Student: The target is a surface antigen domain-containing protein from Gallaecimonas: MQPKTMTPQNQAICAQSLALTKALQRLASQGVQILAAETGNTRPVITVLRPGKKLACEAVSVSCRANGRLTNKKVARYGGCLVQWQEERA

The starting nanobody, numbered sequentially, is: QVQLQESGGGLVQAGGSLRLSCAASERTFSYYSVGWFRQAPGREREFLAQINSGGTEEYYAESVKDRTTISRDNAKNTVYLEMNNLNADDTGIYFCAAGSDYIGVFPEDYDYWGQGTQVTVSS

Folding the sequences together gives this model.
């Protein structure tokens, strides 16, 4: 049987991969430590240890409550992706 | 494919509380994260809170975290937003939105939107 044509889901993931690759290369060239990267429903999500100054100024601050713990996150737009990091005093 | 309906808006006294509901008839609603946004006159939509599909993770904008609670009841296909200690700056149109199980703090992170419900805070 012929393989199936690319589904809308697979097309979306493949398109995200291109944006993700570009964003990762730019962040790495800026010396940003990348912790994780994944495709998402609409946009890729990149987790970094600490962003550069410009990205930090553009971020939205959120508090996360999970399993009885409260942590703080920042989320910013970057190159068709989302970049997130934790900003918590342990 | 998901139609959202906000309810619970109206006139609220300063210092009071609001409890908004976001309901859908589609059973698949329980598979979506749900966020709440508000839009004050002359301003852009502001993220307030998000809850994941399982109700195990809650995200709150820093500015409202101390007085805001998001919750869901998947058996009723409903997500709730409670906000206490209201003031005039809380006046606006409140929207619920449904999206994937990733943190979504920007409007474009959400696929489906309700029509909004007006909340007006008087002194």

Tutor: All structures and binding outcomes here are computed predictions, not measurements.

Student: What happens with Y102H and F106G in CDR3?

Tutor: Tyr102 touches the target's Glu38 to Asn41, while Phe106 rests against its Val60, Ala76, Arg77 and Leu82. Computed binding goes down. His102 finds no steady partner and Gly106 only grazes Arg77, so lost packing at either site could be responsible.

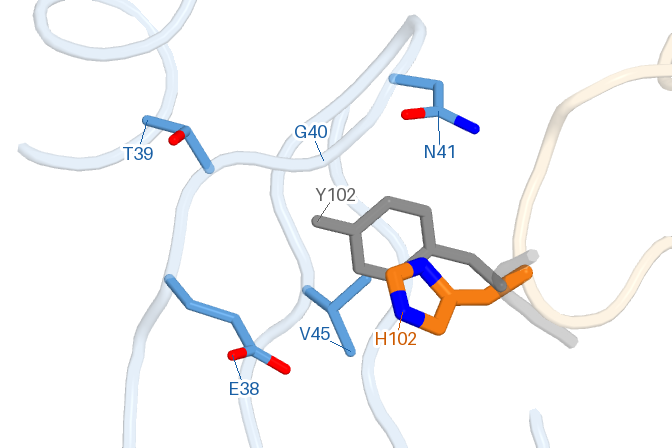
Y102H near target Glu38 to Asn41, with the old side chain gray, the new one orange and target residues blue. In every panel, a dashed line is a polar contact in that particular model; a bond that most other predictions lack is treated as absent in the text.

Student: And Y102K with F106D, replacing the same rings?

Tutor: This variant ranks lower. Lys102 forms a salt bridge with target Glu38, and Asp106 with Arg43 and Arg77, but these apparently cannot replace the aromatic contacts.

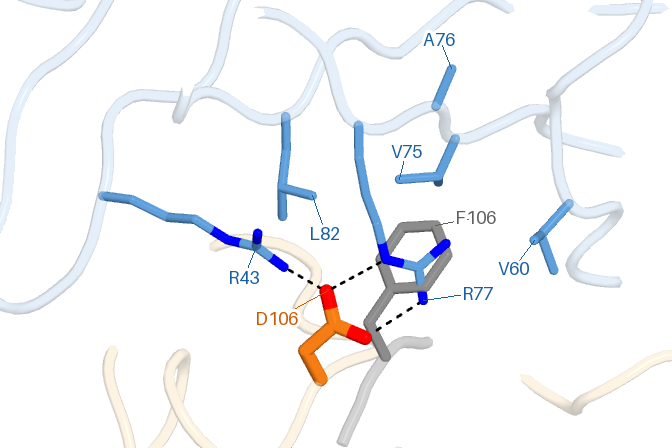
F106D with target Arg43, Val60, Arg77 and Leu82.

Student: What about E58Y in CDR2?

Tutor: Glu58 holds target Arg65 through a backbone hydrogen bond and a salt bridge. The modelled interaction is about as strong. Tyrosine keeps the backbone bond and lies against Arg65, suggesting the charge is dispensable. Glu58 stays.

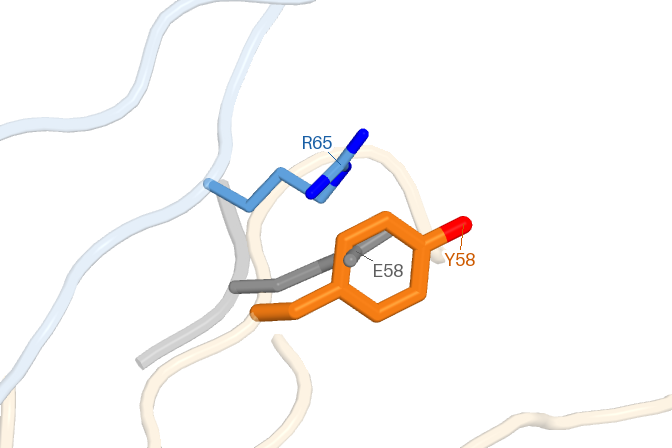
E58Y beside target Arg65.

Student: How does I103Y fare in CDR3?

Tutor: Ile103 touches target Val75. The ranking hardly moves. Tyrosine keeps that contact and hydrogen-bonds to Gln84, but the binder's Tyr102 leaves target Gly40, perhaps offsetting the gain. Ile103 stays.

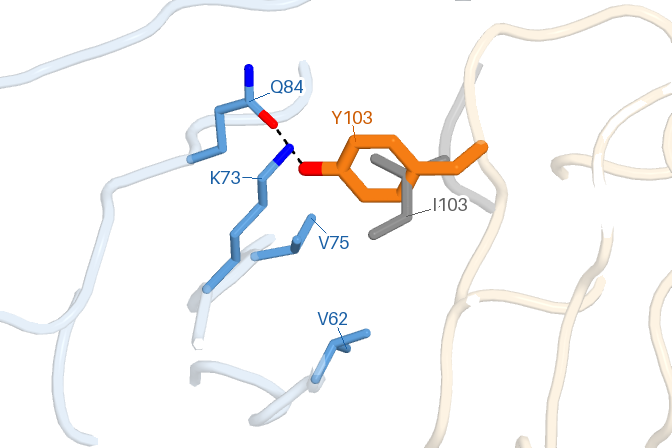
I103Y near target Val75 and Gln84.

Student: And S100Y with F106E?

Tutor: Ser100 contacts target Asn41, and Phe106 covers the patch around Val60 and Leu82. The variant is far inferior by the score. Its placement is too uncertain to read contacts from, so neither change can be singled out.

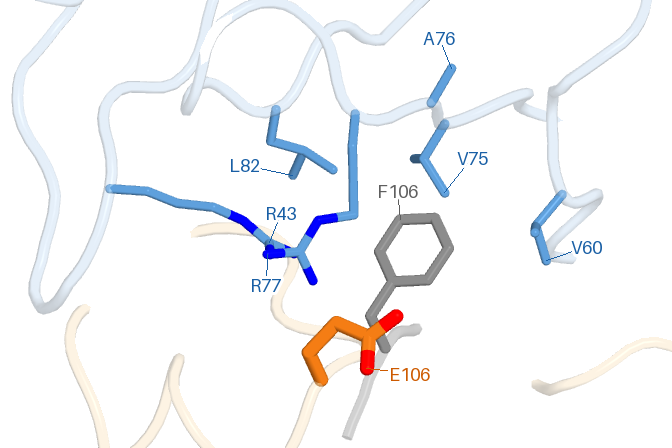
F106E with target Val60, Arg77 and Leu82.

Student: What about S100T with F106Y, at those same sites?

Tutor: Computed binding holds level. Thr100 still meets target Asn41, while Tyr106 keeps the ring's contacts and hydrogen-bonds to Arg77's backbone. Similar shapes seem to do similar jobs, and the starting design remains the current lead.

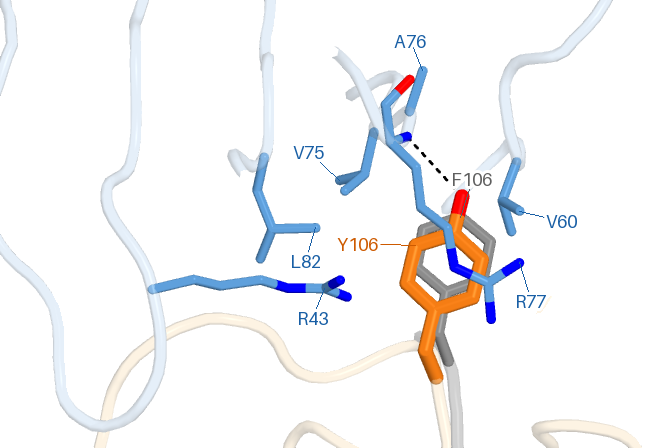
F106Y with target Val60, Ala76, Arg77 and Leu82.

Student: What does Y59W do in CDR2?

Tutor: Tyr59 lies against target Cys64. The modelled interaction gets stronger, making this the current lead. Tryptophan also reaches Val62 and Lys73, so its larger ring probably buries more of these strands. Meanwhile, the binder's Tyr102 loses target Gly40.

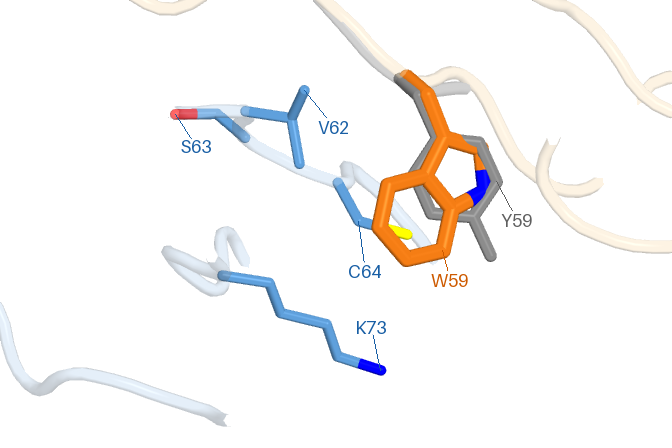
Y59W with target Val62, Cys64 and Lys73.

Student: And Y102D on top of that?

Tutor: In the current lead, Tyr102 only brushes target Asn41. Computed binding goes up, and Asp102 is carried forward. It hydrogen-bonds to the target's backbone from Asn41 to Arg43 and to Thr42's side chain, which the binder's Ser100 now also engages. A short carboxylate likely suits this loop's hydrogen-bond donors.

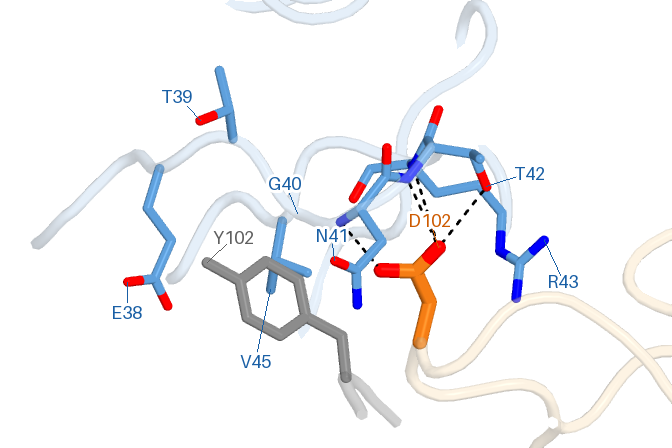
Y102D with target Asn41, Thr42 and Arg43.

Student: What about F106Y alone in this design?

Tutor: Phe106 now touches target Val75 alongside Val60, Ala76, Arg77 and Leu82. The variant ranks far lower. Tyrosine retains only Val60 and Arg77, and binder residues 101 and 103 lose backbone bonds to the target loop. Since tyrosine was tolerated earlier, the fit of its hydroxyl may depend on the surrounding residues.

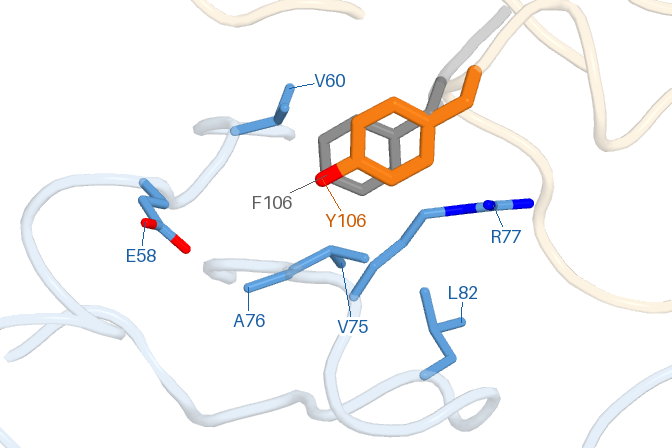
F106Y with target Val60, Val75, Arg77 and Leu82.

Student: And D102L?

Tutor: Asp102 hydrogen-bonds along the target's Asn41 to Arg43. The modelled interaction gets much weaker. Leucine touches Gly40 and Asn41, but its side chain cannot hydrogen-bond, and the binder's Ser100 lets go of target Thr42. Polar chemistry seems to matter here, since leucine has much the same shape.

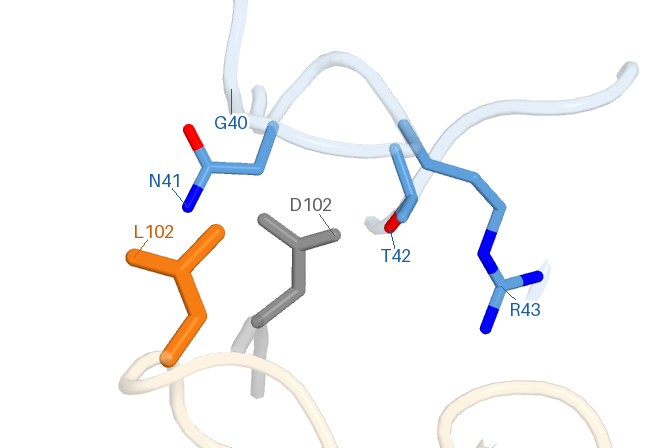
D102L with target Gly40 to Arg43.

Student: How do S100R and D101A fare together?

Tutor: Ser100 hydrogen-bonds to target Thr42, and Asp101's backbone to Asn41. The pair is superior by the score and joins the current lead. Arg100's backbone now bonds to Asn41, Ala101 skims Thr42, and the binder's Ile103 settles against target Val45 and Val75. That packing may explain the gain, though Asp102 loses its bonds to Thr42. Neither change can be credited alone.

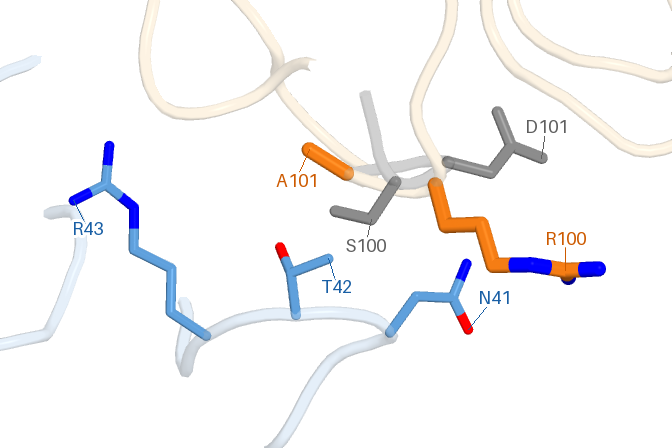
S100R and D101A near target Asn41, Thr42 and Arg43.

Student: What about F106E with D109Q?

Tutor: Phe106 covers its largely nonpolar patch, and Asp109 forms a salt bridge with target Arg43. Computed binding goes down sharply. Glu106 pairs with Arg77 but gives up the packing, while Gln109 hardly reaches Arg43, and the binder's Glu108 loses its bridge there too. Both losses plausibly contribute.

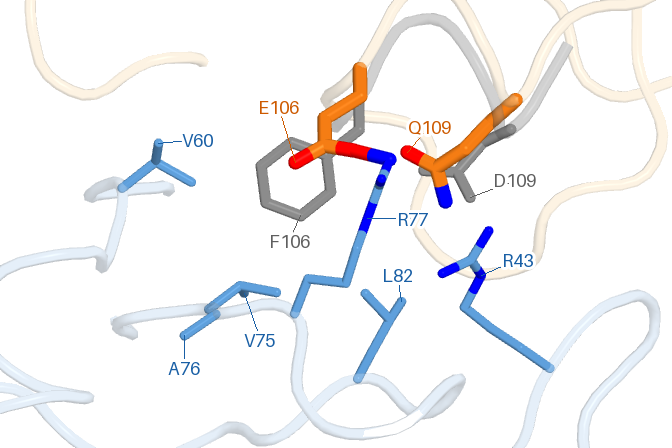
F106E and D109Q with target Arg43, Val60, Arg77 and Leu82.

Student: And D102S with E108K?

Tutor: Asp102 hydrogen-bonds to target Asn41, while Glu108 pairs with Arg43 and Arg77. This variant ranks lower. Ser102 merely grazes Val45, and Lys108 puts positive charge near Arg77. Lost bonds, repulsion or both could explain it.

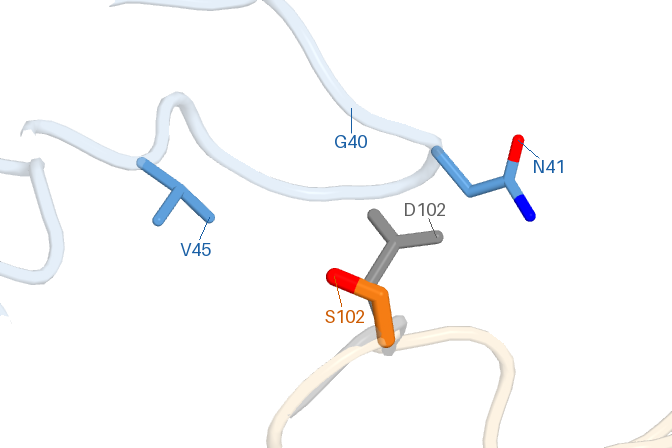
D102S near target Gly40, Asn41 and Val45.

Student: What does T56S do in CDR2?

Tutor: Thr56 sits at the fringe, just skimming target Arg65, Ala66 and Asn67. Computed binding is essentially unchanged. Serine makes the same faint contacts, so the methyl group probably contributes little. Thr56 stays.

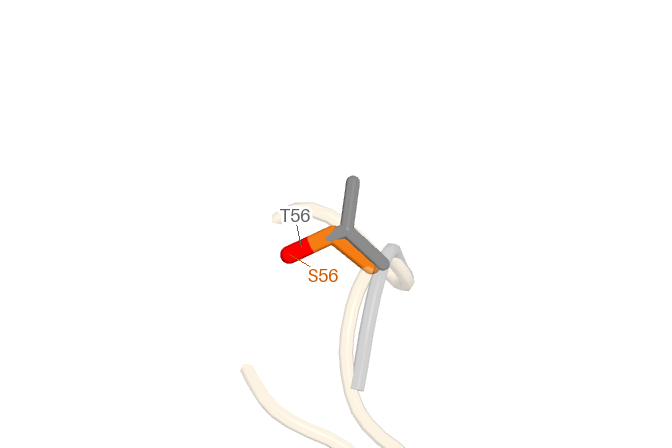
T56S, with no target residue near enough to draw.

Student: And V105P in CDR3?

Tutor: Val105 rests on target Val60 and Val75. The modelled interaction becomes far weaker. Proline keeps both and adds Val62, yet the binder's Arg100 loses its bond to target Asn41, and Ile103 leaves Val45 and Val75. Proline's constrained backbone may reshape CDR3 at its neighbors' expense.

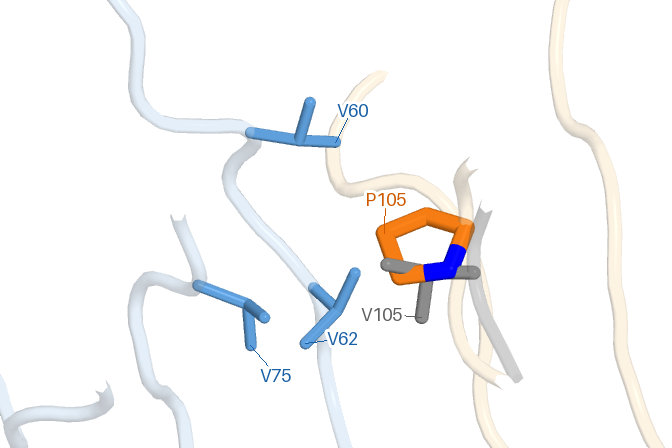
V105P with target Val60, Val62 and Val75.

Student: What about F106L?

Tutor: Phe106 spans the target's Val60, Val75 to Arg77, and Leu82. The variant is inferior by the score. Leucine reaches only Arg77, suggesting that hydrophobicity is insufficient without the broad ring.

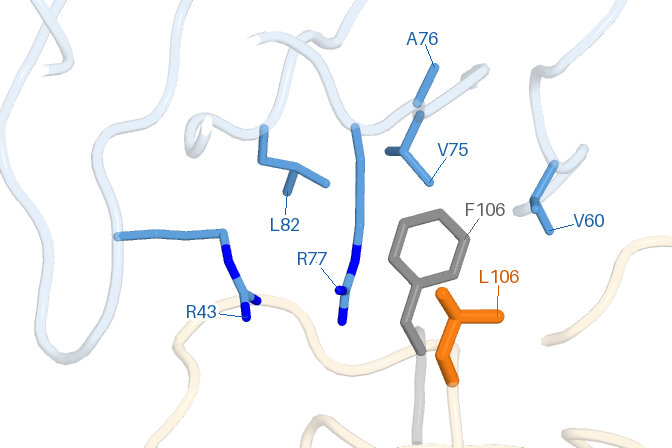
F106L with target Val60, Val75, Arg77 and Leu82.

Student: And R100K?

Tutor: Arg100 bonds to target Asn41 through its backbone. The ranking is about the same. Lysine preserves that bond, so the particular basic group seems unimportant. Arg100 stays.

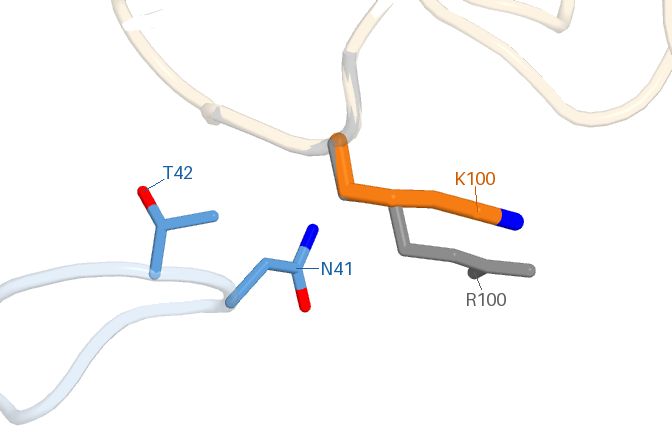
R100K near target Asn41 and Thr42.

Student: Which design is best overall?

Tutor: The one carrying Y59W, S100R, D101A and Y102D, which ranks far higher than the start and has a confidently predicted interface: QVQLQESGGGLVQAGGSLRLSCAASERTFSYYSVGWFRQAPGREREFLAQINSGGTEEWYAESVKDRTTISRDNAKNTVYLEMNNLNADDTGIYFCAAGRADIGVFPEDYDYWGQGTQVTVSS

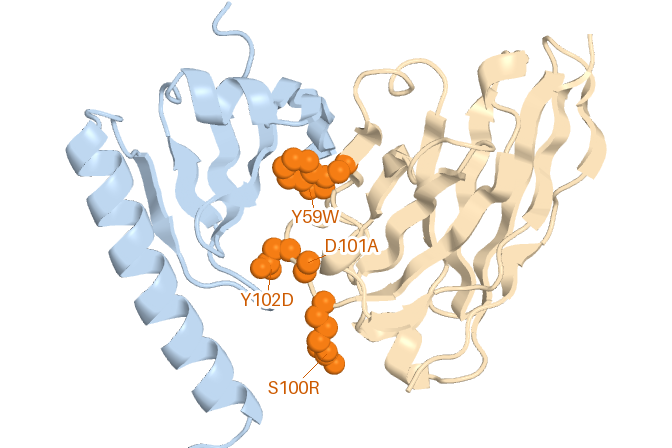
The final complex, with the target pale blue, the binder pale orange and changed side chains as orange spheres.

Student: What does this target want from a binder?

Tutor: The predictions favor a large aromatic at binder position 59, against target Val62, Cys64 and Lys73. Around it, the binder's Glu58, Tyr60 and Glu62 pair backbone to backbone with target Arg65, Ser63 and Ser61.

In CDR3, they favor phenylalanine at 106, with Ile103 and Val105 helping cover the nonpolar surface around target Val60, Val75 and Leu82. Aspartate at 102 suits the target's Asn41 loop, supported by Arg100 and Ala101 as a pair, with lysine also tolerated at 100. Acidic residues at 108 and 109 complement the target's nearby arginines, though those positions were only changed alongside others.

The predictions disfavor leucine at 102, proline at 105, and smaller or acidic residues at 106, where even tyrosine depends on context. New salt bridges appear to be a poor trade for that ring's packing.